# Nanobody substitutions against a bacterial ester cyclase

The starting design was a 116-residue nanobody (VHH) modelled against the β-strands of a bacterial ester cyclase.

Target sequence: MSVTQSYEERIRFANDELINKGKTAAVEEYFTETYVAYAEDKKYEGHAFAKRYIKQLHKAIGKIKIEKITFLSHDENKVTWQRKVSGVHQADMKGIPASGKKVVWHDMVVSRFEGEKIAEDWCNSELKGELLVKVPKG

Starting nanobody: EVQLVESGGGLVQAGGSLRLSCAASGSTFGILIMGWYRQAPGKQRVVVASITSSGSTSYSNSVKGRFTISRDNAKNTVYLQMNSLKPEDTAVYYCWLMKEGHPQYWGQGTQVTVSS

Residues are numbered sequentially along each chain, not by an antibody scheme. All structures and binding effects here are model predictions, and experiments might show otherwise.

CDR3 supplied most of the interface. Its M98 lay against the target's V110 and W122, the backbones of K99 and H102 hydrogen-bonded to W122, and E100 formed a salt bridge with the target's K78. Further along the loop, P103 rested on the target's Y38, D41 and K42, while Q104 hydrogen-bonded to N124 and nearby target backbone. Outside CDR3, the binder's L32 met K78 and W122, its S58 met L72, and its framework Y37 met N124.

Each trial was compared with the baseline, the best design up to that point.

## 1. I33W

I33W, in CDR1, gave a predicted loss. The isoleucine had only grazed the target's T80 and V110, and with tryptophan the binder could not be placed reliably. The rigid indole may have been too large for the gap.

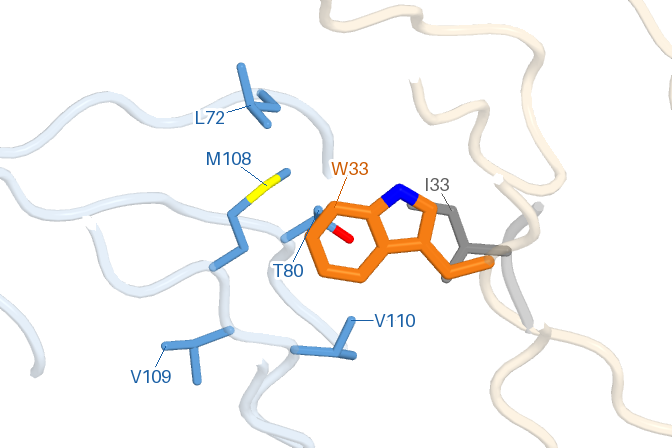
I33W near the target's T80, M108 and V110, with the old side chain gray, the new one orange and target residues blue. Only one of the repeated predictions is pictured each time, with dashes for its possible hydrogen bonds; a bond that most other predictions lack is treated as absent in the text.

## 2. S58F and M98R

With S58F in CDR2 and M98R in CDR3, computed binding went down sharply. Serine had touched the target's L72 and methionine its V110 and W122, but the variant had no dependable pose. Burying arginine's charge on that nonpolar patch could be costly, though neither substitution was tested alone.

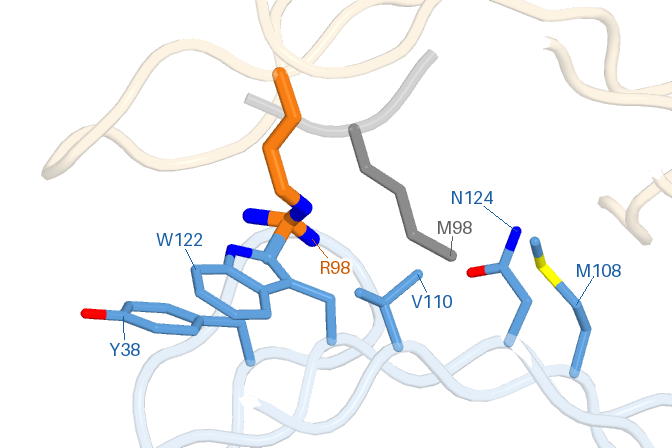
M98R beside the target's M108, V110, W122 and N124.

## 3. Q104I

The CDR3 substitution Q104I was inferior by the score. Glutamine had hydrogen-bonded to the target's N124 and to the backbone of Y38, E40 and C123. Isoleucine has no polar side-chain atoms to offer, which may explain why the binding mode became uncertain.

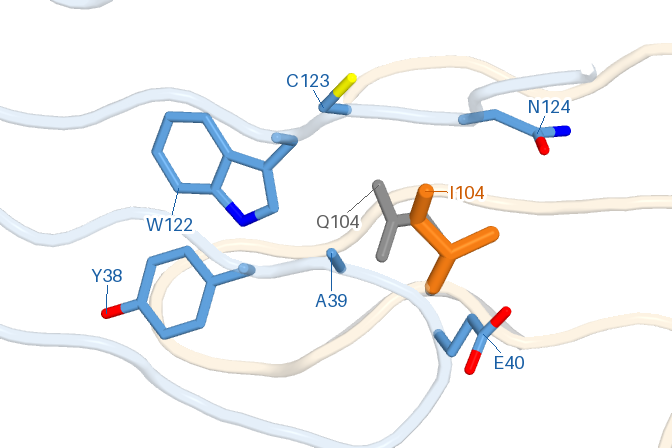
Q104I among the target's Y38, E40, C123 and N124.

## 4. M98L

M98L probably brought a predicted loss. Leucine kept the contact with the target's W122 but lost V110, perhaps for lack of reach. The binder's K99 and Q104 also lost hydrogen bonds to W122 and N124, and its L32 left K78. New contacts, from binder I33, Q44 and R45 to target M108, K94 and K128 respectively, apparently did not compensate.

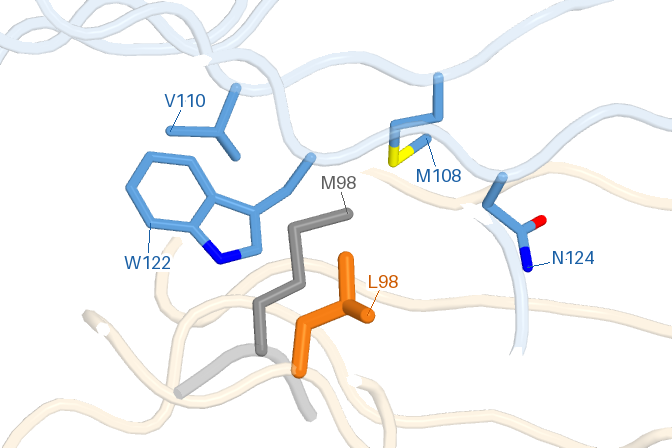
M98L with the target's V110 and W122.

## 5. W96L

W96L, at the base of CDR3, left computed binding about level, and the baseline was kept. Both side chains merely brushed the target's N124, suggesting that the large ring contributed little in this design.

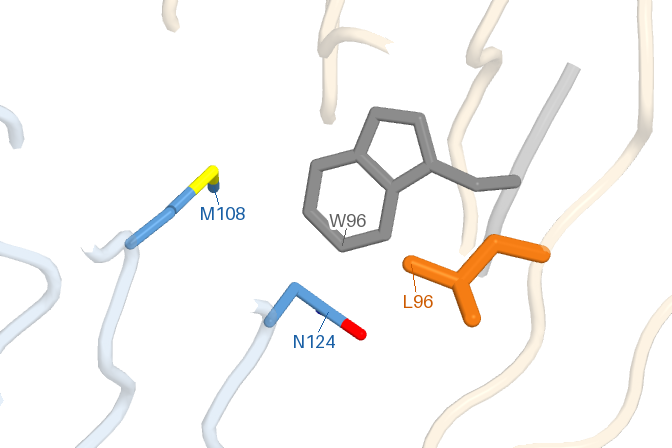
W96L near the target's M108 and N124.

## 6. L32H and G101L

Combining L32H in CDR1 with G101L in CDR3 produced a large predicted loss. Leucine 32 had lain against the target's K78 and W122, whereas the glycine had scarcely reached Y38 and W122. No trustworthy pose emerged. A more polar residue at 32 or reduced backbone freedom at 101 could each have been responsible.

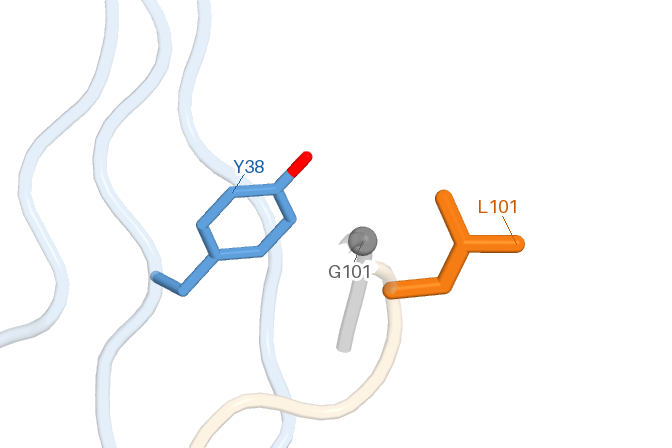
G101L next to the target's Y38.

## 7. E100L

Computed binding went down with E100L in CDR3. A neutral leucine cannot replace glutamate's salt bridge to the target's K78, and the variant's placement was uncertain. The charge pair probably helped position the loop.

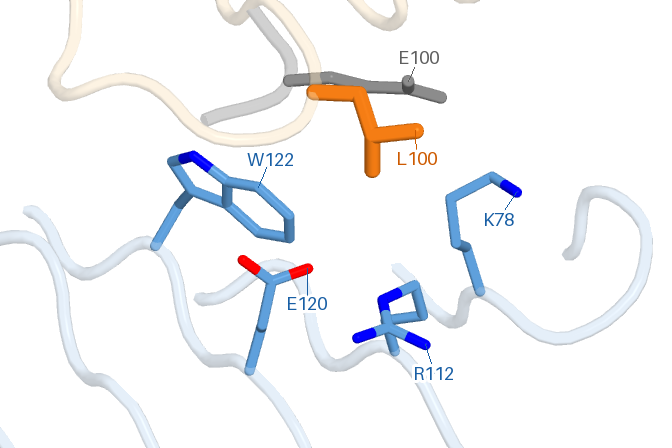
E100L with the target's K78, R112, E120 and W122.

## 8. W96S and K99F

The CDR3 pair W96S and K99F was far inferior by the score. Tryptophan had been at the fringe of the target's N124, and lysine had bonded to W122 through its backbone. Phenylalanine could in principle keep that bond, so the old contacts do not explain the loss, and the variant gave no reliable pose to inspect.

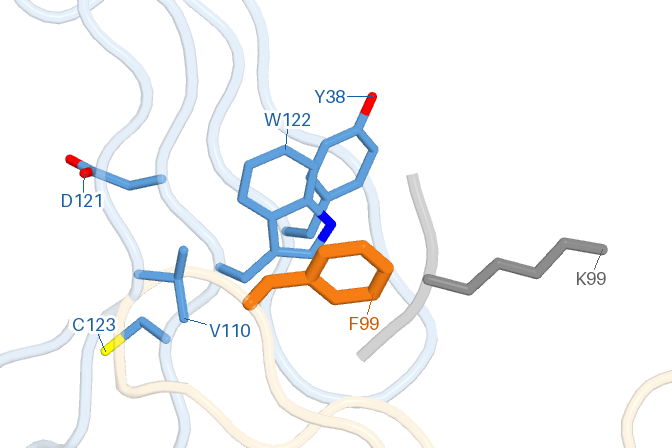
K99F, laid onto the earlier design's pose, near the target's Y38, W122 and C123.

## 9. I33L and M98F

I33L in CDR1 together with M98F in CDR3 gave a predicted gain and became the baseline. Where isoleucine had made only glancing contact, leucine settled against the target's T80, M108 and V110. Phenylalanine kept methionine's contacts with V110 and W122 and extended to C123 and N124, while the binder's W106 picked up the target's D41. Fuller coverage of this largely nonpolar surface is a plausible cause, but the credit cannot be divided between the substitutions.

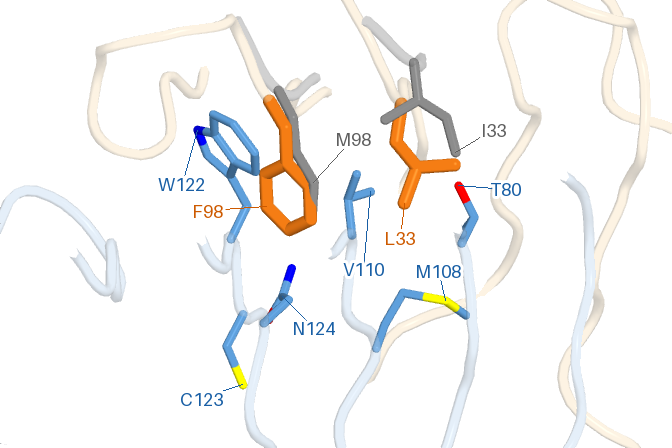
M98F and I33L against the target's T80, M108, V110, W122, C123 and N124.

## 10. S58Y

S58Y, in CDR2, was superior by the score and was carried forward. Serine had reached only the target's L72. Tyrosine spanned L72, Q82 and M108 and hydrogen-bonded to Q82, a good match for a ring with a polar tip.

Contacts shifted elsewhere too. The binder's Y37 and V46 met E126 on a target helix, and its Q44 traded contact with L132 for a hydrogen bond to E130. Binder S56 and G101 lost hydrogen bonds to the target's L72 and Y38.

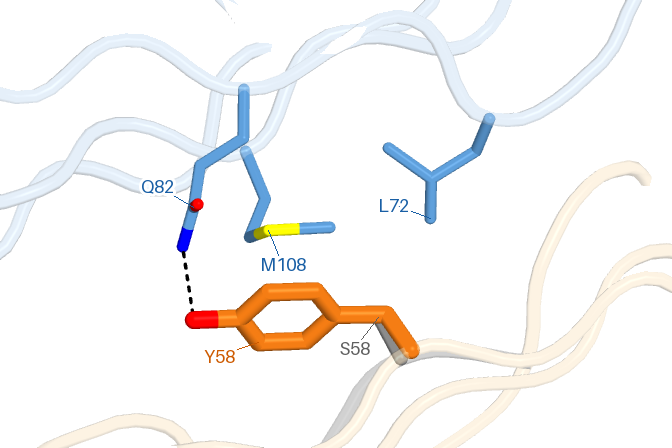
S58Y with the target's L72, Q82 and M108.

## 11. L32I and Q104M

A large predicted loss followed L32I in CDR1 with Q104M in CDR3. Isoleucine retained the target's K78 and W122 and added V110. Methionine lay against E40 and N124, with a backbone hydrogen bond to E40, but gave up glutamine's hydrogen bond to N124. The binder's Y37 also left E126. The missing N124 bond would fit trial 3, although L32I may have contributed.

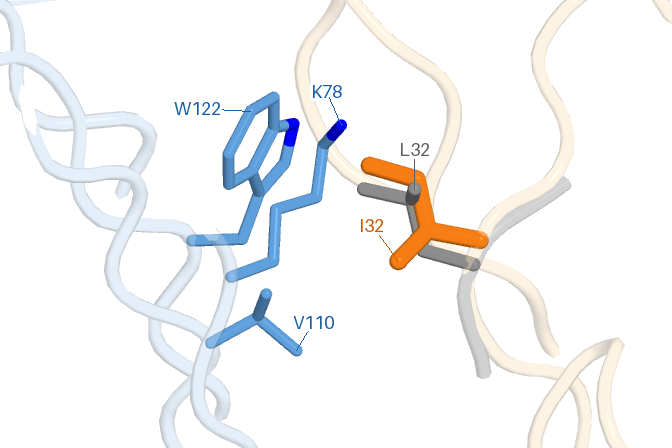
L32I beside the target's K78, V110 and W122.

## 12. L33V and T52M

L33V in CDR1 plus T52M in CDR2 sent computed binding down steeply. The shorter valine lost the target's M108 and only skimmed T80 and V110. Methionine kept threonine's contact with T80 and added L72 and S73. Either that wider reach failed to offset the looser fit at 33, or it was itself unfavorable.

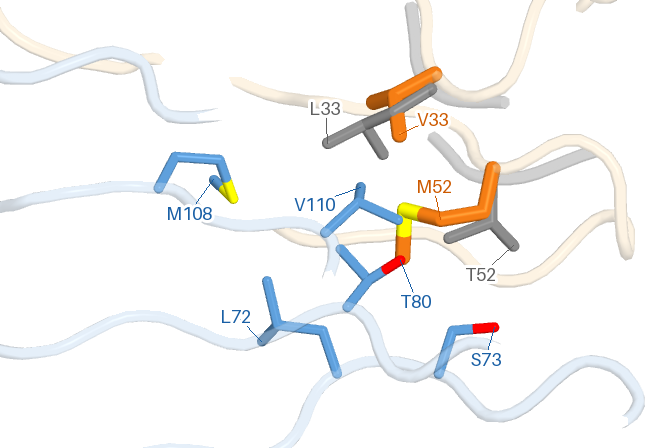
T52M and L33V near the target's L72, S73, T80, M108 and V110.

## 13. L33V and P103R

Paired with P103R in CDR3, L33V was again far inferior by the score. Leucine had covered the target's T80, M108 and V110, and proline had rested on Y38, D41 and K42. With both patches altered, the model found no convincing arrangement, and this trial could not separate their effects.

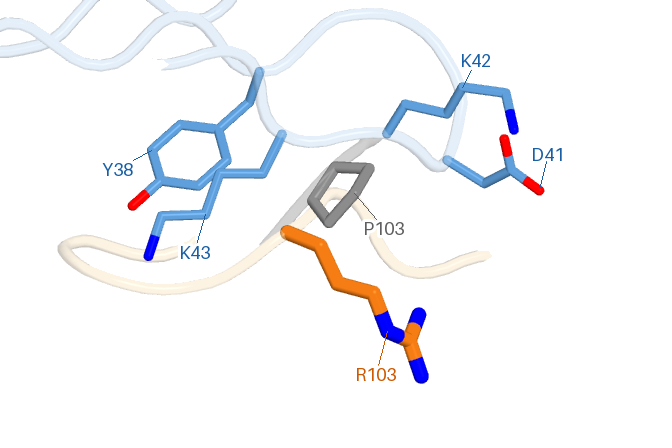
P103R with the target's Y38, D41, K42 and K43.

## 14. Y58E and G101M

Y58E in CDR2 and G101M in CDR3 together caused a large predicted loss. Glutamate replaced the ring that had covered the target's L72, Q82 and M108 with a charge, while methionine added bulk where glycine had hardly met Y38 and W122. The pose was unreliable, and either change could account for that.

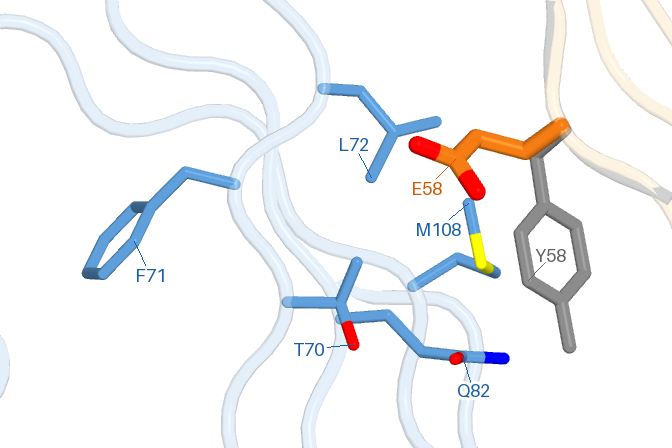
Y58E, laid onto the earlier design's pose, near the target's L72, Q82 and M108.

## 15. P103R

With P103R alone, computed binding went down sharply. Proline's fit against the target's Y38, D41 and K42 gave way to an uncertain pose. Arginine may have loosened the loop or been repelled by the target's K42 and K43. This substitution could therefore explain trial 13 without any effect from L33V.

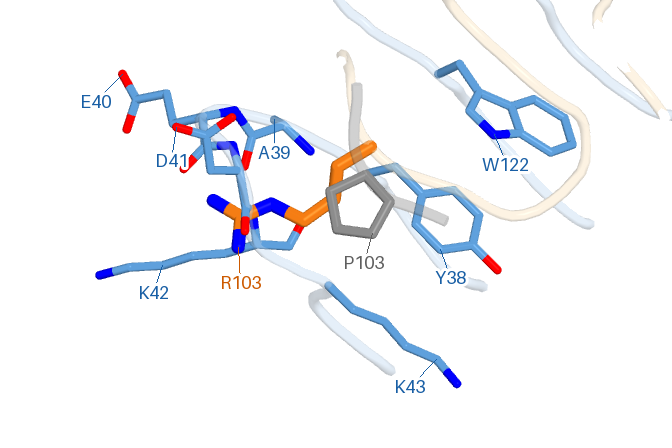
P103R, laid onto the earlier design's pose, beside the target's Y38, D41, K42 and K43.

## The final design

The best design came from trial 10 and carried I33L, S58Y and M98F. It was far superior to the start by the score, and its predicted interface was moderately confident.

Final nanobody: EVQLVESGGGLVQAGGSLRLSCAASGSTFGILLMGWYRQAPGKQRVVVASITSSGSTYYSNSVKGRFTISRDNAKNTVYLQMNSLKPEDTAVYYCWLFKEGHPQYWGQGTQVTVSS

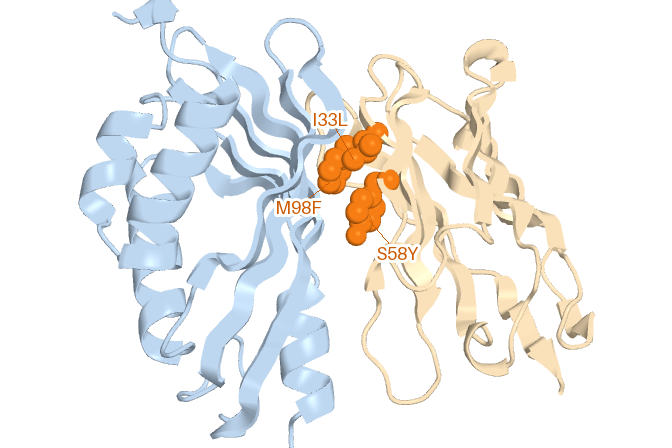
The whole final complex, with the target pale blue, the binder pale orange and side chains that differ from the start as orange spheres.

## What the target wants from a binder

The predictions favored close nonpolar coverage of the target's strands around M108, V110 and W122, supplied by binder L33 and F98 as a pair, with L32 alongside. At binder position 58 they favored tyrosine, which could both cover L72 and M108 and hydrogen-bond to Q82.

They also favored keeping CDR3's anchors: acidic E100 for the target's K78, the amide of Q104 for N124, and compact P103 against Y38, D41 and K42. The backbone bonds from binder K99 and H102 to W122 remained in the final design, as did framework contacts with the target helix at E126 and E130.

The single substitutions to avoid, by these predictions, were tryptophan at 33, leucine at 100, isoleucine at 104, arginine at 103 and probably leucine at 98. Charge at 58 or 98, valine at 33 and bulk at 101 appeared only in losing pairs, so the case against each is weaker.